Engineer: The target is the PTS glucose transporter subunit IIABC from Fannyhessea vaginae, possibly just one domain of it.

Target sequence: MKPKIVVACGTGVASSQIVAAKLMQFCSKHSFDVEIQCVSIKDLPCALKDAVAYVSLVKSSQYHDVPVINGIPFLTGKGARVELAHLTQILKDLNN

Starting minibinder sequence: SDPAAEFAALMRGLRRDFSRHFDRLAALARRGSARARELREAMERPVREGFESVQRAFAEDDPELFEKLRRFLSLAASMGERVEELEAQ

Structure prediction before any mutation:
Amino acid sequence: MKPKIVVACGTGVASSQIVAAKLMQFCSKHSFDVEIQCVSIKDLPCALKDAVAYVSLVKSSQYHDVPVINGIPFLTGKGARVELAHLTQILKDLNN
Amino acid sequence: SDPAAEFAALMRGLRRDFSRHFDRLAALARRGSARARELREAMERPVREGFESVQRAFAEDDPELFEKLRRFLSLAASMGERVEELEAQ
């Protein structure tokens, strides 16, 4: 099964769609075959049960059983490189 | 990539998200929901001020931009949840 990355914000979805698009472009460019799932905050606990990473856009989640990546830099166009390096390490560790 | 263009696209997307929330509340208020009317009125100023704060923070390279944006996105999520709750009633 493909590793799943979860992005969550709210029922307004503009921010999570932007982040998901950038993650898909990055993963495609680097040949990571992943599923990216955008969910609402209320669905986050269920979605994270089989996720390898959570990309956080809003305050509220306390789920620390999966690695958390700060999604905000993807929205501002600054600082995303650090978060992508973290994601890359997470994905590479799965293949080992 | 162009950070100003990407940020403008985010602002346009968020304006569409909030506009959708306000339209849904207006529809509920026309059907007689006092709670939807009250929420619609209560959210107008915080949403307007949130856009102003985040746009100013981006323009001025405010070191708190990330936190201000996260707070504003949290407001959008909270409002969306309240709208869904009212529609389910």
């Amino acid at each position: 099964m493909k590793p799943k990355i979860v992005v969550a914000c709210g029922t307004g979805v503009a921010s999570s769609q932007i982040v998901a698009a950038k993650l898909m472009q990055f993963c495609s460019k680097h040949s990571f075959d992943v599923e990216i799932q955008c969910v609402s905050i209320k669905d986050l606990p269920c979605a994270l049960k089989d996720a390898v990473a959570y990309v956080s856009l809003v305050k509220s989640s306390q789920y620390h059983d999966v690695p958390v990546i700060n999604g905000i830099p993807f929205l501002t166009g600054k600082g995303a490189r650090v978060e992508l390096a973290h994601l890359t390490q997470i994905l590479k560790d799965l293949n080992n | 990539s162009d950070p100003a263009a990407e940020f403008a696209a985010l602002m346009r997307g968020l304006r569409r998200d909030f506009s959708r929330h306000f339209d849904r509340l207006a529809a509920l208020a026309r059907r007689g929901s006092a709670r939807a009317r009250e929420l619609r009125e209560a959210m107008e100023r915080p949403v307007r001020e949130g856009f102003e704060s985040v746009q100013r923070a981006f323009a001025e390279d405010d070191p708190e931009l990330f936190e201000k944006l996260r707070r504003f996105l949290s407001l959008a999520a909270s409002m969306g949840e309240r709208v869904e709750e009212l529609e389910a009633q």

Analyst: All the structures and effects on binding here come from prediction, so they are presumably sensible guesses, but not measurements.

Engineer: The first step is A76Q, in the binder's third helix, where Ala76 has no steady contact with the target. What happens?

Analyst: It is predicted to impair binding severely, and the starting design remains the baseline. The variant cannot be placed on the target with confidence. A longer side chain may be hard to fit beside the target's loop from Gly10 to Val13, but there are no reliable contacts to confirm that.

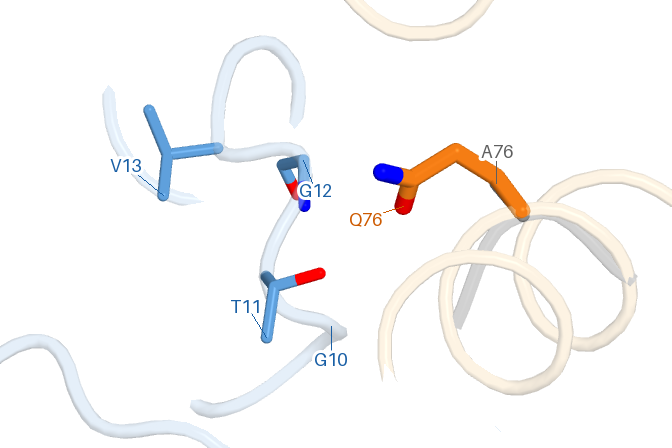
A76Q laid onto the starting design's pose near target Gly10 to Val13, with the old side chain in gray, the new one in orange and target residues in blue. The close-ups each come from a single predicted structure, whose polar contacts are dashed; the discussion ignores those that don't recur across predictions.

Engineer: What about L10F? In the binder's first helix, Leu10 rests against the target's Ser15, Ile18 and Leu75.

Analyst: That comes out far behind in the prediction, so Leu10 stays. No convincing bound arrangement emerges. Phenylalanine is hydrophobic too, which suggests the trouble is shape: a broad, rigid ring may not fit where a branched leucine does.

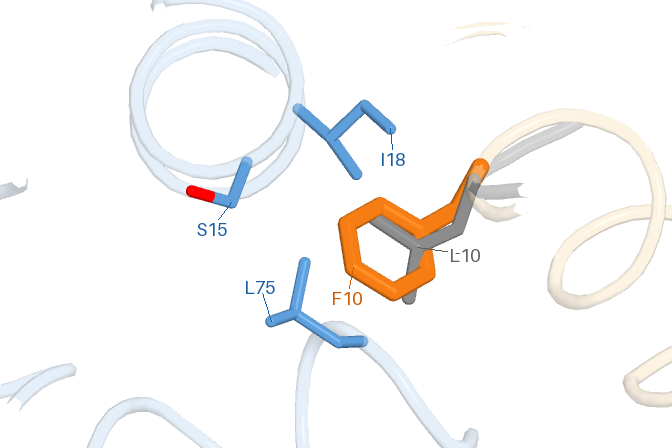
L10F with the target's Ser15, Ile18 and Leu75.

Engineer: Ser74, in the binder's third helix, hydrogen bonds to the backbone of target Lys59. How does S74E fare?

Analyst: It is predicted to impair binding and is dropped. Glu74 keeps that bond and adds contact with target Val58, while binder Pro3 and Glu6 reach target Gly77 and binder Phe58 meets target Lys78. However, binder Arg70 loses its hydrogen bond to target Ser56 and its contact with Leu57. Such scattered changes suggest that the binder shifts into a less favorable position.

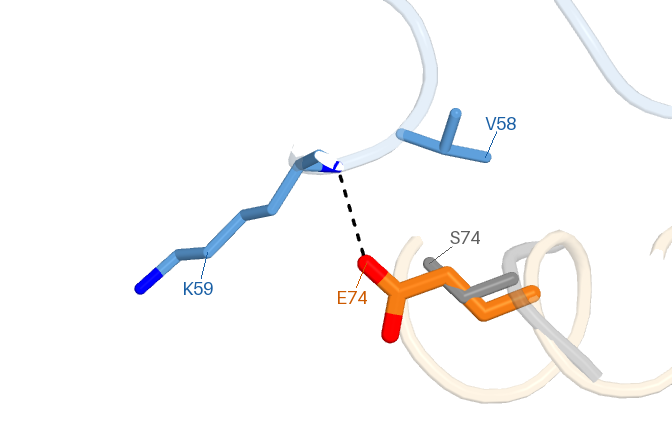
S74E beside target Val58 and Lys59.

Engineer: In the same helix, Phe66 lies against the target's Ile72, Pro73 and Thr76. What does F66N do?

Analyst: It comes out far ahead in the prediction and becomes the baseline. Asn66 gives up Pro73 but still touches Ile72 and Thr76, and it hydrogen bonds to target Thr76 and the backbone of target Lys78. That lysine also gains a backbone hydrogen bond from binder Asp62 and contact with binder Leu65, although binder Arg70 loses target Leu57. Probably the small amide satisfies polar groups that the ring could not, and lets this end of the helix settle closer.

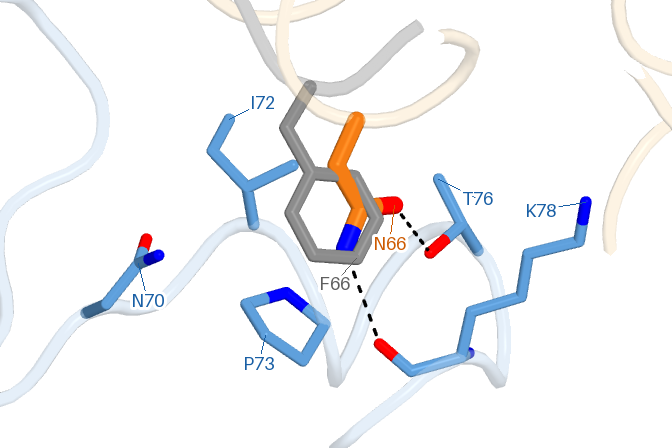
F66N among target Asn70, Ile72, Pro73, Thr76 and Lys78.

Engineer: With Asn66 in place, binder Ser74 still bonds to the backbone of target Lys59. What does S74E do here?

Analyst: Predicted binding is about unchanged, and the baseline keeps serine. Glu74 holds the backbone bond and lies against target Val58 and Lys59, without forming a salt bridge. This time the other contacts are undisturbed, which may be why the earlier penalty disappears.

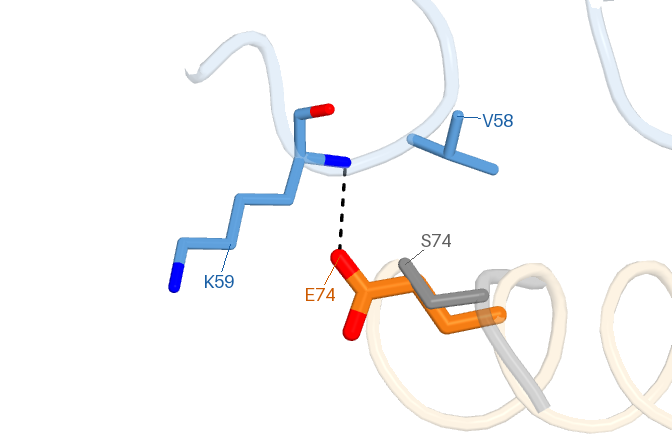
S74E in the Asn66 design, with target Val58 and Lys59.

Engineer: In this baseline, binder Ala76 touches target Thr11. How about A76H?

Analyst: It comes out level in the prediction and is not kept. His76 only grazes target Thr11 and Gly12, and the backbone hydrogen bond from binder Asp62 to target Lys78 is lost. The ring seems to be tolerated without finding a useful partner.

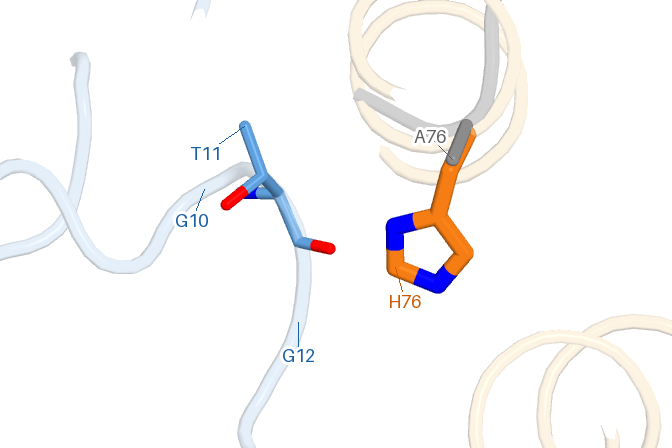
A76H next to target Gly10, Thr11 and Gly12.

Engineer: Near the end of the binder's third helix, Glu84 forms a salt bridge with target Lys42. What follows from E84L?

Analyst: There is no real change in predicted binding, and Glu84 stays. Leu84 makes no lasting contact with the target, so the salt bridge appears to be worth little. That is common for charge pairs exposed to water.

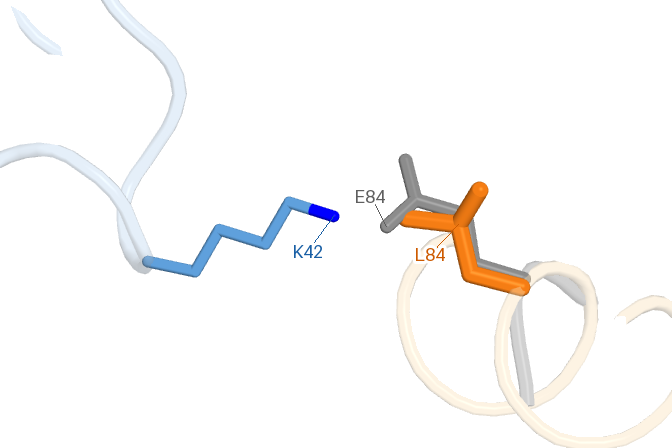
E84L with target Lys42.

Engineer: The next step is A76Q on the Asn66 baseline, replacing the binder alanine that touches target Thr11. What is the result?

Analyst: It is predicted to improve binding, so the baseline now carries both F66N and A76Q. Gln76 only brushes target Thr11 and Gly12, and the contacts do not explain the gain. Yet the same mutation falls far behind when binder position 66 is phenylalanine. Perhaps Asn66 seats the helix in a way that leaves room for glutamine.

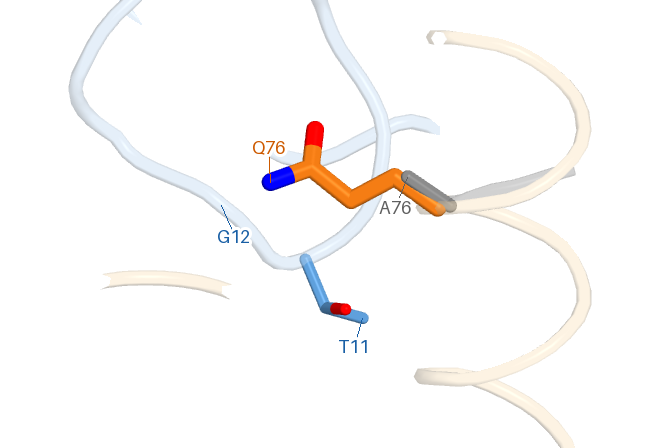
A76Q in the Asn66 design, beside target Thr11 and Gly12.

Engineer: Asp61, in a binder loop, makes a salt bridge with target Lys78. What about D61Q?

Analyst: The prediction puts it about even with the baseline, which keeps Asp61. The neutral Gln61 has no steady target partner. This charge pair also looks dispensable, possibly because binder Leu65 and Asn66 already hold that lysine.

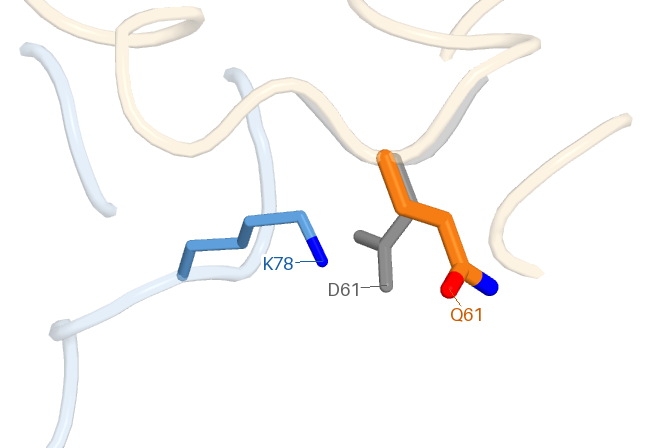
D61Q with target Lys78.

Engineer: And R15K? Arg15 is in the binder's first helix and has no persistent contact with the target.

Analyst: Predicted binding stays much the same, and the mutation is not carried forward. Lys15 does not engage the target either. Exchanging one positive side chain for another outside the interface presumably changes little that the target encounters.

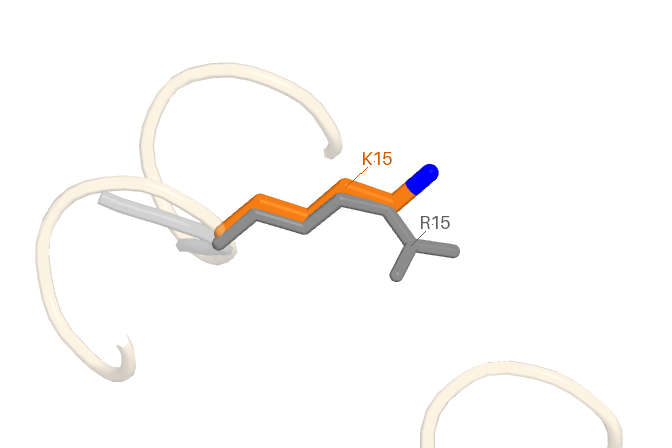
R15K, with no target residue near enough to be drawn.

Engineer: Ala77, in the binder's third helix, sits against target Gly10. How does A77L compare?

Analyst: It comes out level in the prediction, leaving the baseline as it is. Leu77 keeps the Gly10 contact and reaches target Ile41, and the backbone of binder Gln76 gains a hydrogen bond to target Thr11. There seems to be room for a larger hydrophobic residue, but the added contacts may be too peripheral to matter.

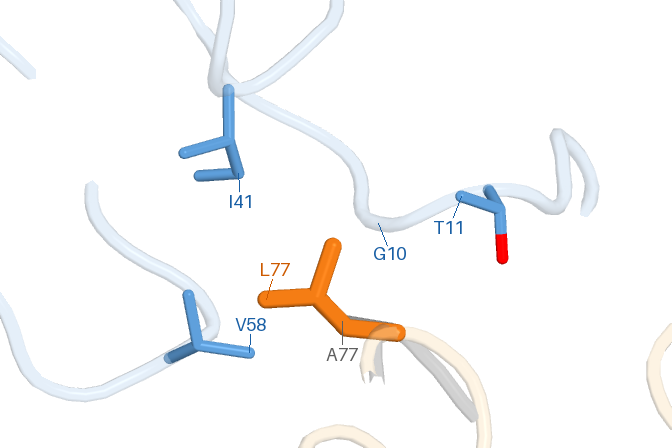
A77L among target Gly10, Thr11, Ile41 and Val58.

Engineer: What if that same alanine beside target Gly10 becomes polar, with A77Q?

Analyst: Again predicted binding hardly moves, so Ala77 remains. Gln77 touches target Gly10 and hydrogen bonds to the backbone of target Thr11, and the bond from binder Gln76's backbone to Thr11 appears here too. These bonds may only repay the cost of taking polar groups out of water.

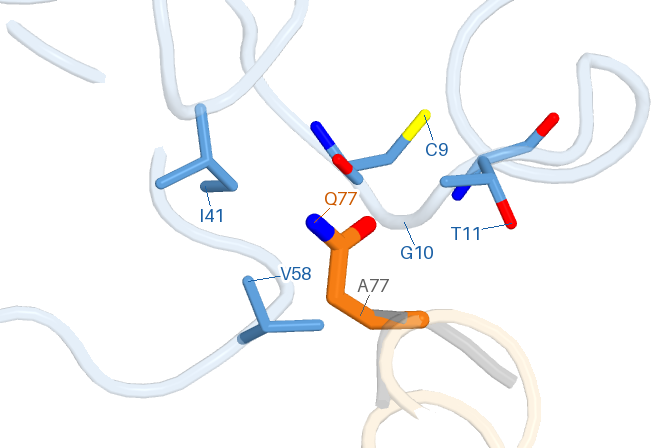
A77Q with target Cys9, Gly10, Thr11, Ile41 and Val58.

Engineer: Leu69, also in the binder's third helix, nestles against target Ile72 and Leu75. What does L69E give?

Analyst: It is predicted to impair binding greatly, and Leu69 is retained. The binder no longer has a dependable placement, so there are no new contacts to describe. The likely cause is that a charged carboxylate is costly to bury against hydrophobic side chains and cannot replace leucine's packing.

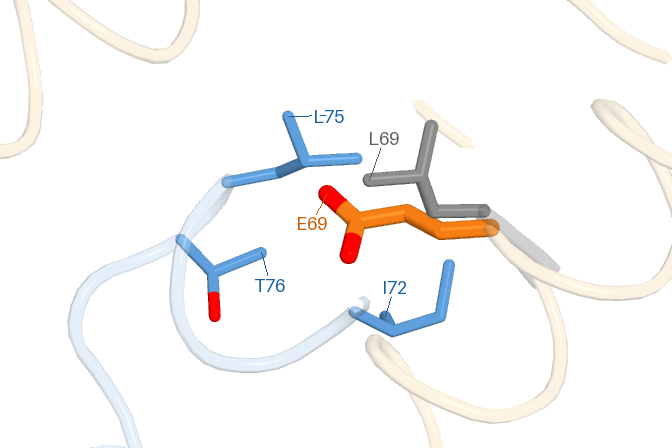
L69E facing target Ile72, Leu75 and Thr76.

Engineer: One turn along, binder Leu73 contacts target Ser15. How does L73S do?

Analyst: It comes out behind in the prediction and is set aside. Ser73 hydrogen bonds to the backbone of target Leu57 instead of touching Ser15. Binder Ser74 meets target Val58, binder Gln76 bonds to the backbone of target Gly12, and binder Glu84 reaches target Thr11, while binder His21 loses its hydrogen bond to that threonine. The additions apparently cannot make up for the space that leucine fills.

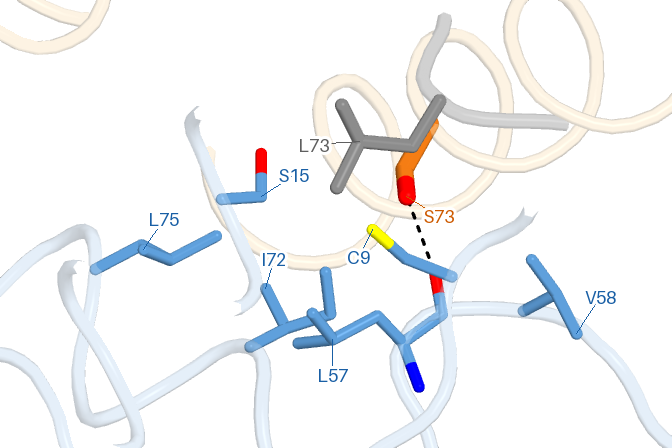
L73S surrounded by target Cys9, Ser15, Leu57, Val58, Ile72 and Leu75.

Engineer: E44R reverses a charge in the binder's second helix, where Glu44 has no steady target contact. What is the effect?

Analyst: Essentially none is predicted, and the baseline keeps Glu44. Arg44 also finds no partner on the target, so the position is probably too far from the interface for its charge to count.

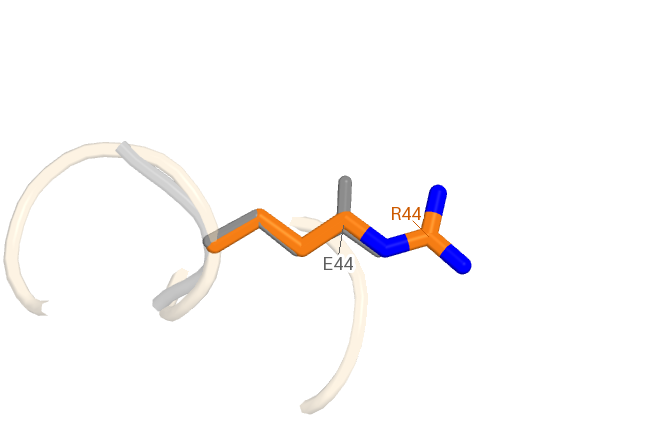
E44R, with no target residue close enough to show.

Engineer: Leu14, in the binder's first helix, makes only glancing contact with target Ala14. What happens with L14Y?

Analyst: The mutation is predicted to impair binding, so Leu14 stays. Tyr14 presses against target Ser15 and hydrogen bonds to it, and binder Glu67 gains a salt bridge with target Lys59. But binder Leu10 comes away from target Ser15 and Ile18, and binder Asp17 loses its bond to the backbone of target Val13. The bulky ring seems to make its own contacts by displacing those of its neighbors.

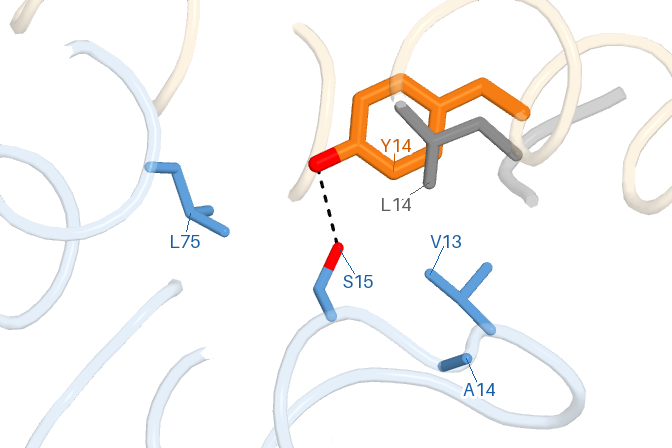
L14Y near target Val13, Ala14, Ser15 and Leu75.

Engineer: Back at binder Leu73, which touches target Ser15, what does L73A do?

Analyst: It falls far behind in the prediction and is discarded. Ala73 scarcely reaches target Leu57 and Val58. Binder Gln76 gains bonds to the backbones of target Cys9 and Gly12, but binder Asp17 loses its bond to target Val13, and binder Arg70 ends up near the like charge of target Lys59. A methyl group probably leaves the space underfilled, and it lacks the hydrogen bond that may soften the loss with serine.

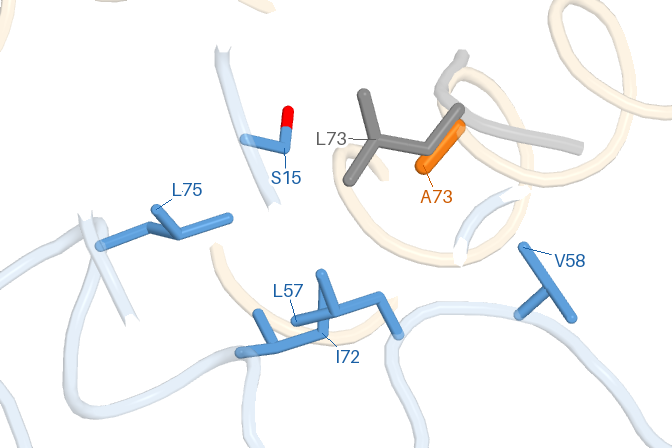
A close-up of L73A with target Ser15, Leu57, Val58, Ile72 and Leu75.

Engineer: And L73F, putting an aromatic ring in place of that leucine against target Ser15?

Analyst: That is predicted to impair binding sharply, and the baseline keeps Leu73. Phe73 touches target Ser15, Leu57, Ile72 and Leu75. Meanwhile, binder Leu10 loses target Ile18, and binder Asp17 loses both its contact with target Gly12 and its bond to Val13. The ring may wedge the first helix away. Together with serine and alanine, it suggests a space suited to leucine's size and shape.

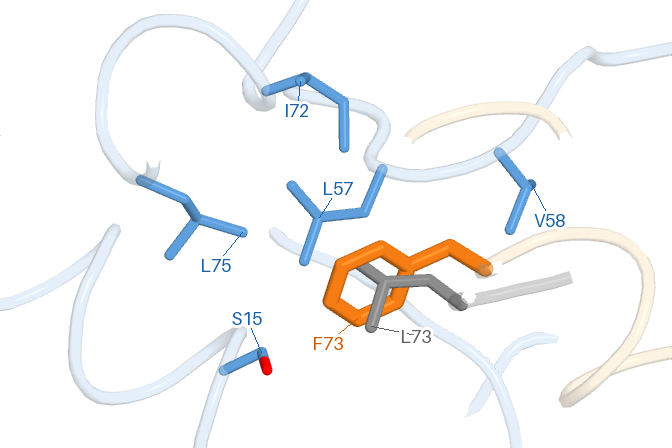
L73F among target Ser15, Leu57, Val58, Ile72 and Leu75.

Engineer: Which design is best overall?

Analyst: The one carrying F66N and A76Q. It comes out far ahead of the starting design in the prediction, with a confidently modelled interface.

Final sequence: SDPAAEFAALMRGLRRDFSRHFDRLAALARRGSARARELREAMERPVREGFESVQRAFAEDDPELNEKLRRFLSLQASMGERVEELEAQ

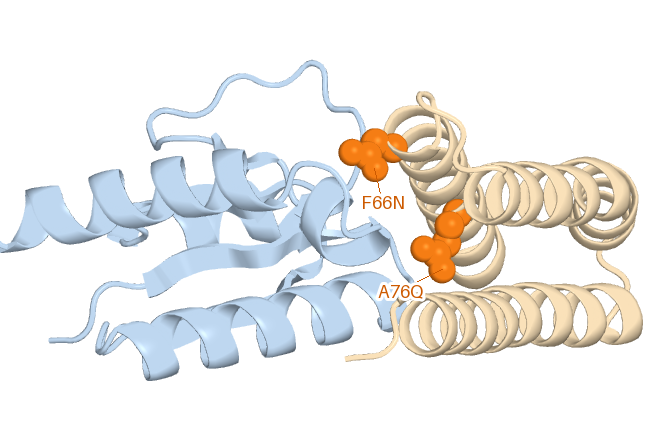
The whole final complex, with the target in pale blue, the binder in pale orange and the side chains from F66N and A76Q as orange spheres.

Engineer: So what does this target want from a binder?

Analyst: The predictions favor a core of leucines from the binder's first and third helices: Leu10 against target Ser15, Ile18 and Leu75, Leu69 against target Ile72 and Leu75, and Leu73 against target Ser15. Beside that core, they favor asparagine over phenylalanine at binder position 66, where it bonds to target Thr76 and the Lys78 backbone. Glutamine at binder position 76 is favored only once that asparagine is present.

Polar contacts complete the modelled interface. Binder Asp17 bonds to the backbone of target Val13 and Ala14, binder His21 to target Thr11, and binder Arg70 to target Asn70. None of these is mutated, so their importance is an inference, though the variants that lose a bond from Asp17 or His21 all come out behind.

The predictions argue against aromatic bulk at binder positions 10, 14 and 73, a small residue at 73, and a negative charge at 69. They are largely indifferent to losing the salt bridge at either 61 or 84, and to the mutations tried at 15, 44 and 77, while glutamate at 74 is neutral at best. Above all, they favor keeping both helices seated over adding contacts at any one position.